The target is a carboxypeptidase regulatory-like domain-containing protein from Pseudomonadota. The site lies mostly on beta strands, with a few adjoining loops, and mixes acidic side chains with small nonpolar ones and an arginine.

Target sequence: MSTPKRPLFCALTVSALLLTPMSSMGESALTTQGSASASLQLRIIIPPVMRVMENSHPQLLDTSVGGEASAEQRLVVQSNMKRGFCVSLRRAAPQLGAWDLQTTPQSGVQLSALPDGYRVCGTRPGHYTLVLQHRFAISERHIEALRWPVQTDISAI

The binder is a 124-residue nanobody (VHH) that starts as: EVQLLESGGGEVQPGGSLRLSCAASGFTVSTNWMSWYRQAPGKQREWVSYISQQGEIGYAESVKGRFTISRDNAKNTLYLQMSSLRAEDTAVYYCAKAVWDPALTDRGRFNGVWGQGTLVTVKP

Structure prediction before any mutation:
């Protein structure tokens, strides 16, 4: 037979165990408070970005030998647009005749002709380096240089 | 390797006609910007005509209405039909393919690969 004194010690421990709902409630409260903050989940809102980081080209075309010129335009575009972006290249000088444009083939980049120029599109988010190879015919022979004849604009798709 | 071979030059009297040919190898004429240039003795090389990658055509004012640029895609050959020739048309004629080389093209200047040329002489 266990002594009656031992049941009293068990009863006290049972009371202490019943008071452990505070630790359960405290654990619940701490988890709920901390989890409530973490369960709101840091919503990462990425702002839309579509930016021309670089647009380098000659400022002047040299046509002193004849009515033809070649030039490289370097465009660096950063975009997180899901559908992508387009760069429009348009005639900005009345002297500009025939105009051929080439670019190095690269994944997710499409070049298309327009009535008054060209469009280069990136079809997904990314950092794009576009090397655009221009060939121009100039409708009049120039002894002096011609100002850069291309207007460059960017838009979202 | 890109190579251009001009032919069809020779002697002709004023008012005469010649057709120059430029046989191309190492690339396709129909998909490239092609040009004719000429250089008379003691003068700078001057532009004569172009045909663009899209098939647009232009002429120097001095030859407009007398010269015709064309190409034959089956023969991979560029042509210059010259008529009503004059003494000032006497020159070495060069075929040119437009090229892109970043080390050579940095000032908006036309850059091309040239043949050795063919001599056209218009004599009295």
């Amino acid at each position: 037979m266990s002594t009656p004194k031992r049941p009293l010690f068990c009863a006290l421990t049972v009371s202490a165990l019943l008071l452990t709902p505070m630790s359960s409630m405290g654990e619940s409260a701490l988890t709920t408070q901390g989890s409530a903050s973490a369960s709101l989940q840091l919503r990462i809102i990425i702002p839309p970005v579509m930016r021309v980081m670089e647009n380098s080209h000659p400022q002047l075309l040299d046509t002193s030998v004849g009515g033809e010129a070649s030039a490289e335009q370097r465009l660096v575009v950063q975009s997180n647009m899901k559908r992508g972006f387009c760069v429009s290249l348009r005639r900005a000088a009345p002297q500009l005749g025939a105009w051929d444009l080439q670019t190095t083939p690269q994944s997710g980049v499409q070049l298309s002709a327009l009535p008054d120029g060209y469009r280069v599109c990136g079809t997904r988010p990314g950092h794009y380096t576009l090397v655009l190879q221009h060939r121009f015919a100039i409708s009049e022979r120039h002894i002096e240089a011609l100002r850069w004849p291309v207007q460059t604009d960017i838009s979202a798709i | 390797e890109v190579q251009l071979l001009e032919s069809g030059g020779g002697e002709v009297q004023p008012g005469g006609s010649l057709r120059l040919s430029c046989a191309a190898s190492g690339f396709t004429v129909s998909t490239n910007w092609m040009s004719w240039y000429r250089q008379a003795p003691g003068k700078q090389r001057e532009w004569v005509s172009y045909i663009s990658q899209q098939g647009e055509i232009g002429y120097a004012e001095s030859v407009k209405g007398r010269f015709t640029i064309s190409r034959d895609n089956a023969k991979n050959t560029l042509y210059l039909q010259m008529s009503s020739l004059r003494a000032e048309d006497t020159a070495v004629y060069y075929c040119a393919k437009a090229v892109w080389d970043p080390a050579l093209t940095d000032r908006g200047r036309f850059n091309g690969v040239w043949g050795q040329g063919t001599l056209v002489t218009v004599k009295p």

All structures and outcomes here are predicted by computation, and none has been measured in the laboratory. Residues are numbered sequentially along each chain, without an antibody numbering scheme.

In the starting complex, the nanobody surrounds target E68 with W33 and S35 from CDR1, Y37 and W47 from the framework, and F110 from CDR3. CDR2 faces target A98, D100, Q102 and Y118, while CDR3 makes backbone hydrogen bonds with target D62 and S70. Each variant is built on and compared with the best design so far, called the template. Mutations always refer to the binder.

The first variant is Y50W/S52D, in CDR2. Y50 rests against target A98 and A137, and S52 grazes target A98 and D100. The pair underperforms the template badly in silico. No reliable binding arrangement emerges, so the cause is uncertain: tryptophan may be too large for the alanine patch, or aspartate may be repelled by target D100.

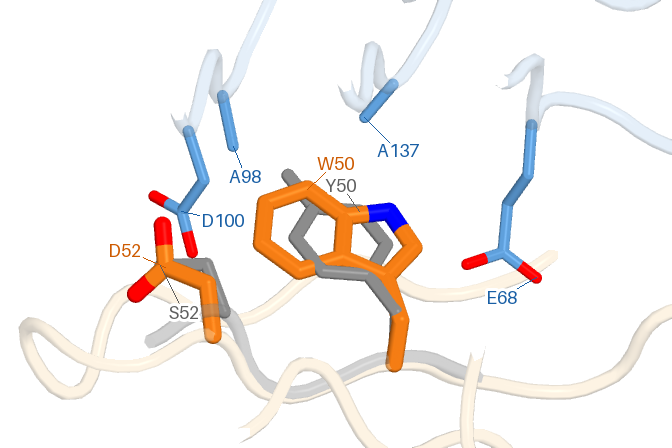
Y50W/S52D laid onto the template's pose near target E68, A98, D100 and A137, with old side chains in gray, new ones in orange and target residues in blue. Throughout, dashed lines are the polar contacts of just the one model drawn; some don't hold up in repeat predictions, and the text doesn't count them.

F110Y adds a hydroxyl to the CDR3 ring that lies against target E68. This mutation is expected to hurt. The tyrosine only brushes target S70 and R135, and binder W100 loses its contact with target S70. The hydroxyl probably keeps the ring from settling where phenylalanine sits.

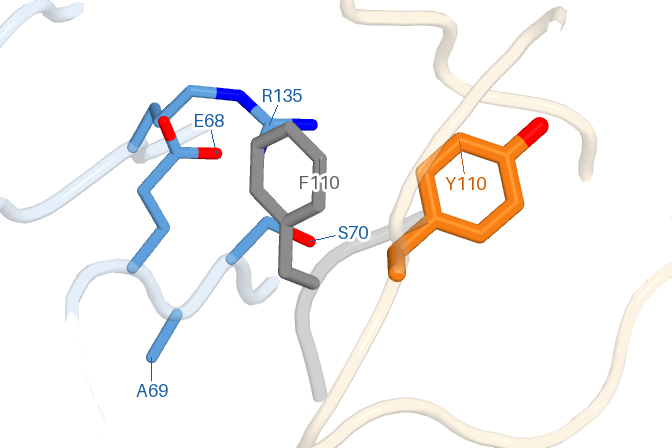
F110Y with target E68, A69, S70 and R135.

S35R/Q53L changes both CDR1 and CDR2. S35 hydrogen bonds to target E68, while Q53 lies against target D100, bonds to it through the binder backbone, and also bonds to target Q102. In silico, the variant underperforms by a wide margin. It cannot be placed on the target with confidence. Crowding at position 35 and the loss of a polar group at 53 are both plausible causes.

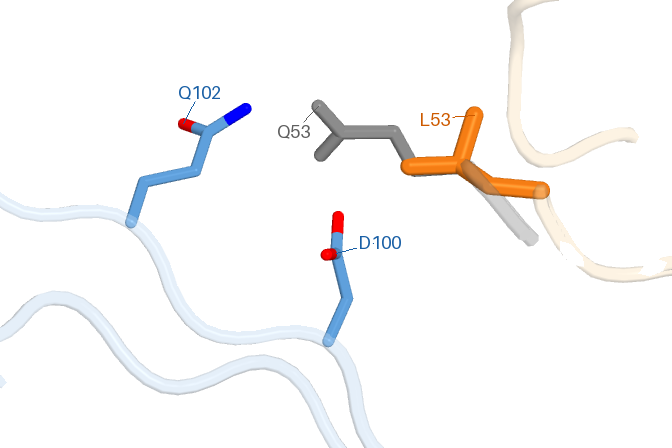
Q53L with target D100 and Q102.

Q54R replaces a CDR2 glutamine that hydrogen bonds to target Y118. It outperforms the starting design in silico and becomes the template. The arginine keeps the bond to Y118, adds one to the backbone of target W99, and forms a salt bridge with target D100. Its reach and positive charge seem to suit this acidic spot, even though binder W100 loses its packing against target S70 and A71.

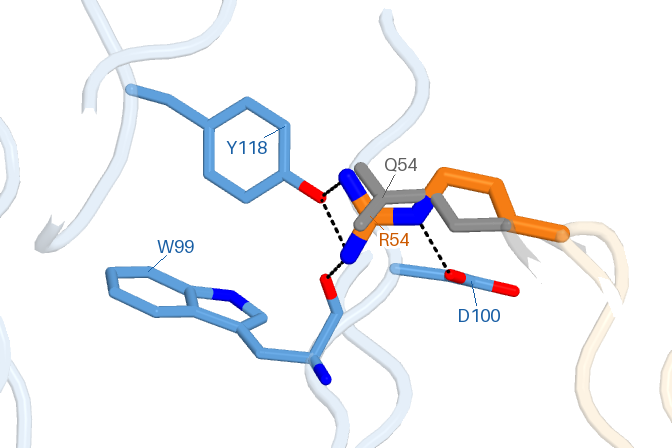
Q54R with target W99, D100 and Y118.

R54Y puts an aromatic ring in place of that arginine, with its links to target W99, D100 and Y118. The change is expected to hurt severely, and R54 stays. No dependable complex is predicted. A rigid, neutral ring presumably cannot reproduce the polar contacts open to a flexible glutamine or arginine.

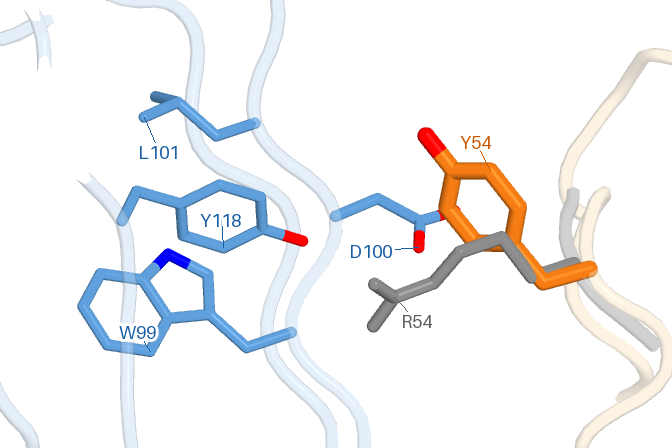
R54Y laid onto the template's pose, with target W99, D100, L101 and Y118.

T31N/Q53R pairs a CDR1 position that has no stable target contact with the glutamine that touches target D100 and Q102. Together the mutations are expected to help, and both join R54 in the template. R53 lies against D100 and Q102 and forms a salt bridge with D100, binder W100 regains target A71, and N31 still has no steady partner. Charge pairing is the likelier explanation, but neither mutation is tested alone.

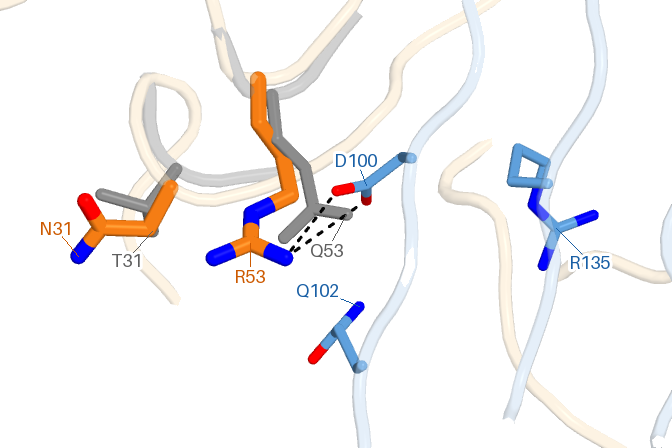
T31N/Q53R with target D100, Q102 and R135.

A98D alters the binder's own A98, a CDR3 residue that sits against target R135. This variant greatly underperforms in silico. The aspartate does form a salt bridge with R135, but the nanobody shifts. Binder R54 loses its bond to target Y118, binder W100 leaves target A71, and binder G108 loses its backbone pairing with target D62. The new charge pair apparently costs more in overall fit than it returns.

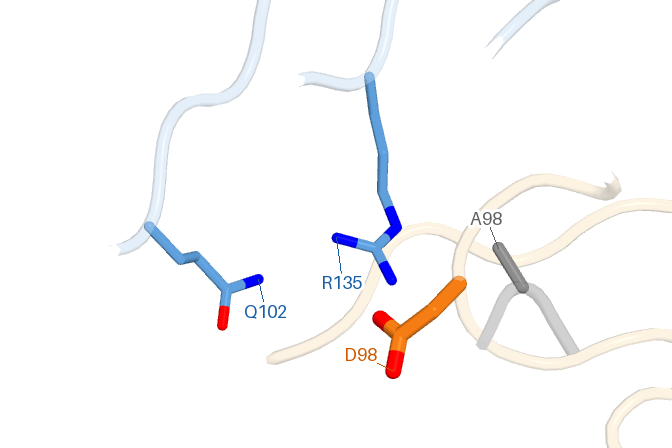
Binder A98D with target Q102 and R135.

In S35F/D106L, hydrophobic residues replace the serine bonded to target E68 and a CDR3 aspartate that skims target P58. The combination is expected to hurt a great deal. Its position on the target is unresolved. Phenylalanine cannot supply the serine's hydrogen bond and probably lacks room, although D106L may also contribute.

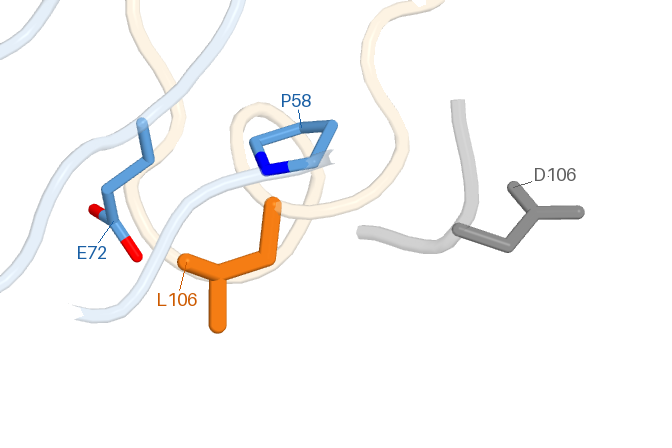
D106L laid onto the template's pose, with target P58 and E72.

Y50R/G108Y changes the tyrosine covering target A98 and A137, along with a CDR3 glycine whose backbone pairs with target L60 and D62. The variant underperforms heavily in silico. R50 still touches target A98 and gains a salt bridge with target E68, while Y108 meets target P58. However, the backbone bonds at 108 disappear, binder Y37 stops packing against target V65 and E68, and binder W47 loses its backbone bond to V65. The new side-chain contacts seem a poor trade for this close fit.

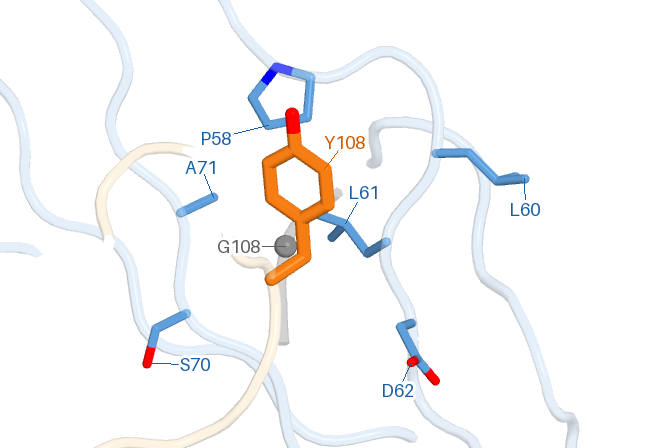
G108Y with target P58, L60, L61, D62, S70 and A71.

W33F/F110N changes aromatic residues in CDR1 and CDR3. W33 hydrogen bonds to target E68 and lies across target A98, D100, R135, F136 and A137, while F110 leans on E68. These mutations are expected to hurt substantially. No trustworthy pose results, perhaps because both side chains shrink and the hydrogen-bond donor at 33 is gone.

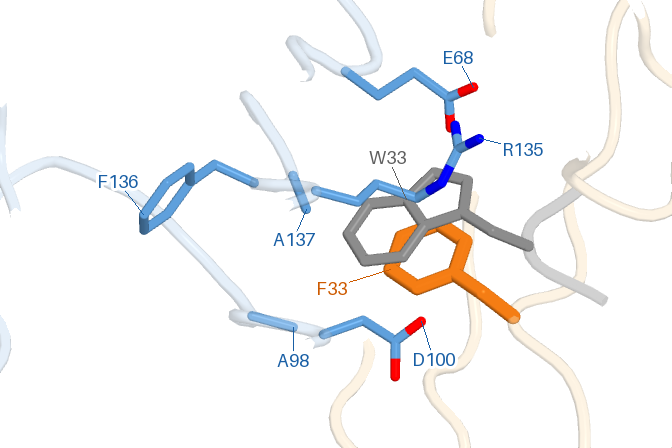
W33F with target E68, A98, D100, R135, F136 and A137.

S35E/Y50I replaces the serine that bonds to target E68 and the tyrosine over target A98 and A137. In silico, it underperforms sharply. E35 puts a negative charge beside E68, and I50 retains only A137. The pose moves, and despite some new contacts elsewhere, binder W33 loses its bond to E68 and binder Y37 its packing against target V65 and E68. Repulsion is a likely cause, possibly compounded by the smaller residue at 50.

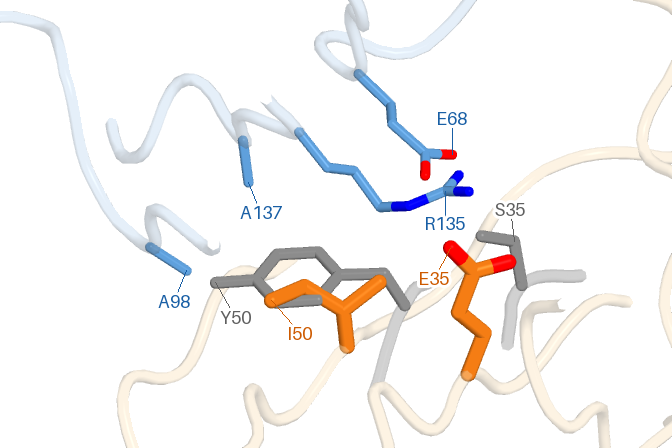
S35E/Y50I with target E68, A98, R135 and A137.

R54E reverses the charge of an arginine that, in the current template, both lies against and hydrogen bonds to target Y118. The reversal is expected to hurt greatly. E54 finds no lasting partner, and a new salt bridge between binder K64 and target E140 does not compensate. The nearby target D100 probably disfavors an acid here.

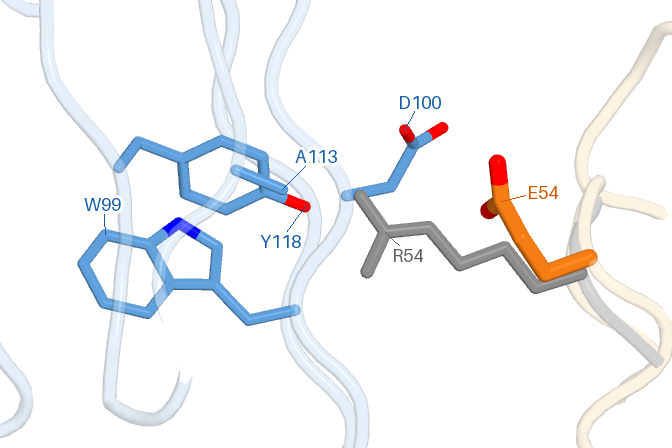
R54E with target W99, D100, A113 and Y118.

W33Y/R107M changes the tryptophan bonded to target E68, together with a CDR3 arginine in light contact with target P58, L60, D62 and A145. The variant underperforms the template by far in silico. No convincing placement is found. Tyrosine can donate a hydrogen bond, but perhaps not with tryptophan's geometry, and the share due to R107M is unknown.

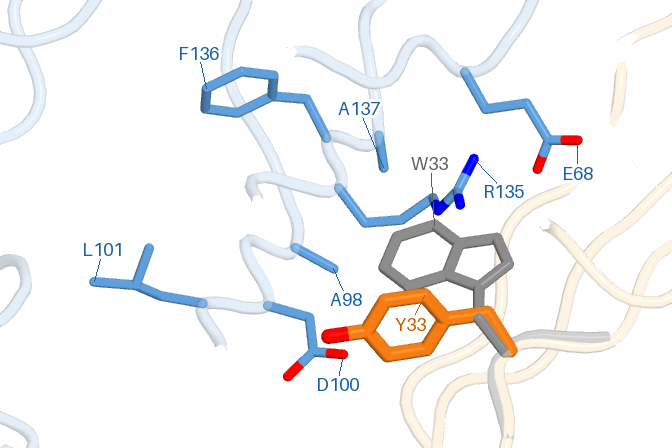
W33Y laid onto the template's pose, with target E68, A98, D100, L101, R135, F136 and A137.

S35R, now on its own, replaces the small hydroxyl side chain that bonds to target E68. It is expected to hurt badly. The arginine packs against E68 and forms a salt bridge with it, but binder W33 and Y37 both lose their hydrogen bonds to that glutamate, and Y37 also leaves target V65. The long side chain appears to displace E68's other partners. Limited space would fit all the variants at 35, whether basic, acidic or aromatic.

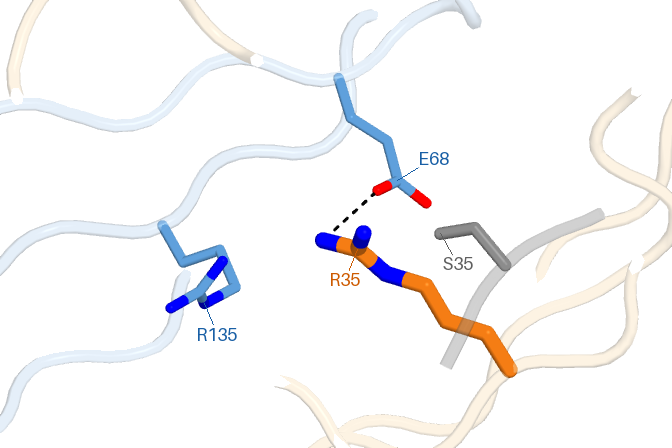
S35R with target E68 and R135.

W33Q changes only the tryptophan that bonds to target E68 and covers target A98, D100 and R135 through A137. It underperforms drastically in silico, with no well-defined complex. Glutamine also offers an NH donor, so a donor alone seems insufficient. Together with the phenylalanine and tyrosine variants, this suggests that the site favors the broad indole ring and its precisely held NH.

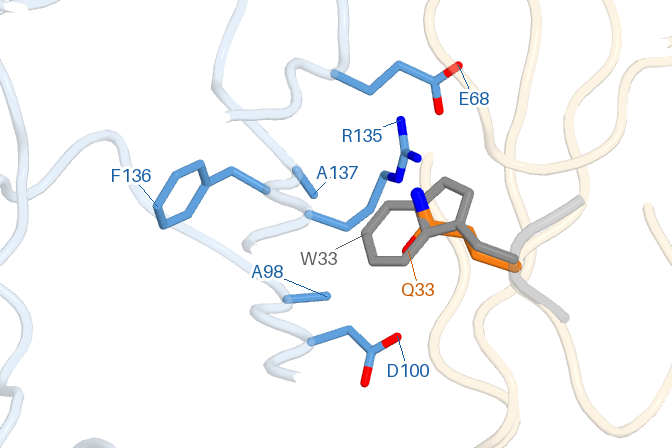
W33Q with target E68, A98, D100, R135, F136 and A137.

I57T/W100S changes a CDR2 isoleucine with no persistent target contact and the CDR3 tryptophan that lies on target A71, E72 and Q133 and hydrogen bonds to E72. The variant outperforms the template in silico, and both mutations are kept. S100 only grazes target Q133 and R135, while binder R107 now rests against target D62. Binder R53 trades its salt bridge with target D100 for a backbone hydrogen bond, and binder E56 comes close to that same acid. These contacts do not readily explain the gain. CDR3 may settle more easily without the bulky ring, but I57T could also be responsible.

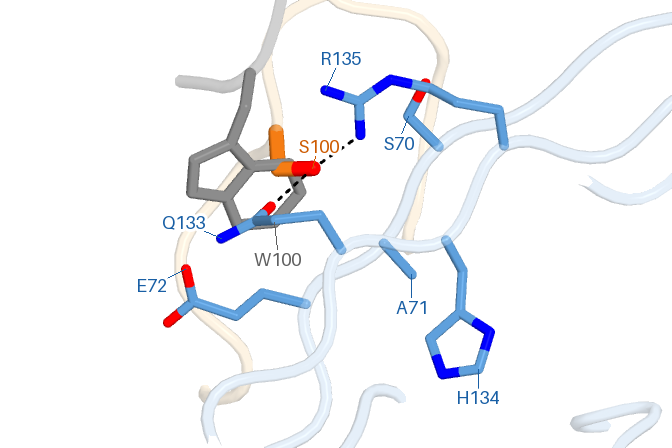
Binder W100S with target S70, A71, E72, Q133, H134 and R135.

The best design overall is T31N/Q53R/Q54R/I57T/W100S. It far outperforms the starting nanobody in silico, and its interface is predicted with confidence.

Final sequence: EVQLLESGGGEVQPGGSLRLSCAASGFTVSNNWMSWYRQAPGKQREWVSYISRRGETGYAESVKGRFTISRDNAKNTLYLQMSSLRAEDTAVYYCAKAVSDPALTDRGRFNGVWGQGTLVTVKP

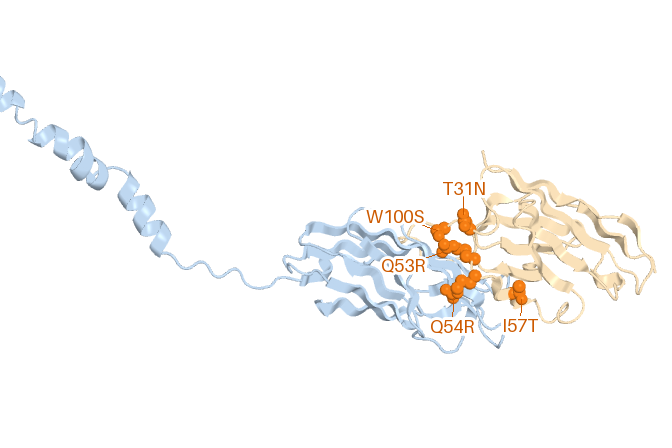
The whole final complex, with the target in pale blue, the binder in pale orange and the side chains that differ from the start as orange spheres.

The predictions favor a binder that encloses target E68 with neutral hydrogen-bond donors and aromatic rings. That means tryptophan at 33, a small serine at 35, framework Y37 and W47, and phenylalanine rather than tyrosine at 110. Nearby, binder Y50 covers target A98 and A137, and a small alanine at binder position 98 fits against target R135.

In CDR2, the predictions favor long, basic side chains facing target D100, Q102 and Y118. The evidence for arginine is direct at 54 and comes from a paired change at 53, though neither keeps a salt bridge in the final model. In CDR3, the favored design pairs the backbones of G108 and R109 with target L60, D62 and S70, and R109 adds a salt bridge to D62. A large ring at binder position 100 appears dispensable, at least alongside I57T.

The changes to avoid, on these predictions, are replacing W33, enlarging S35, placing an acid at binder position 54 or 98, and putting tyrosine at 54. Y50 and G108 are also best left alone, although they are changed only in combinations. A new salt bridge is not expected to improve binding when it disrupts the hydrogen bonds around target E68 or the backbone pairing of CDR3.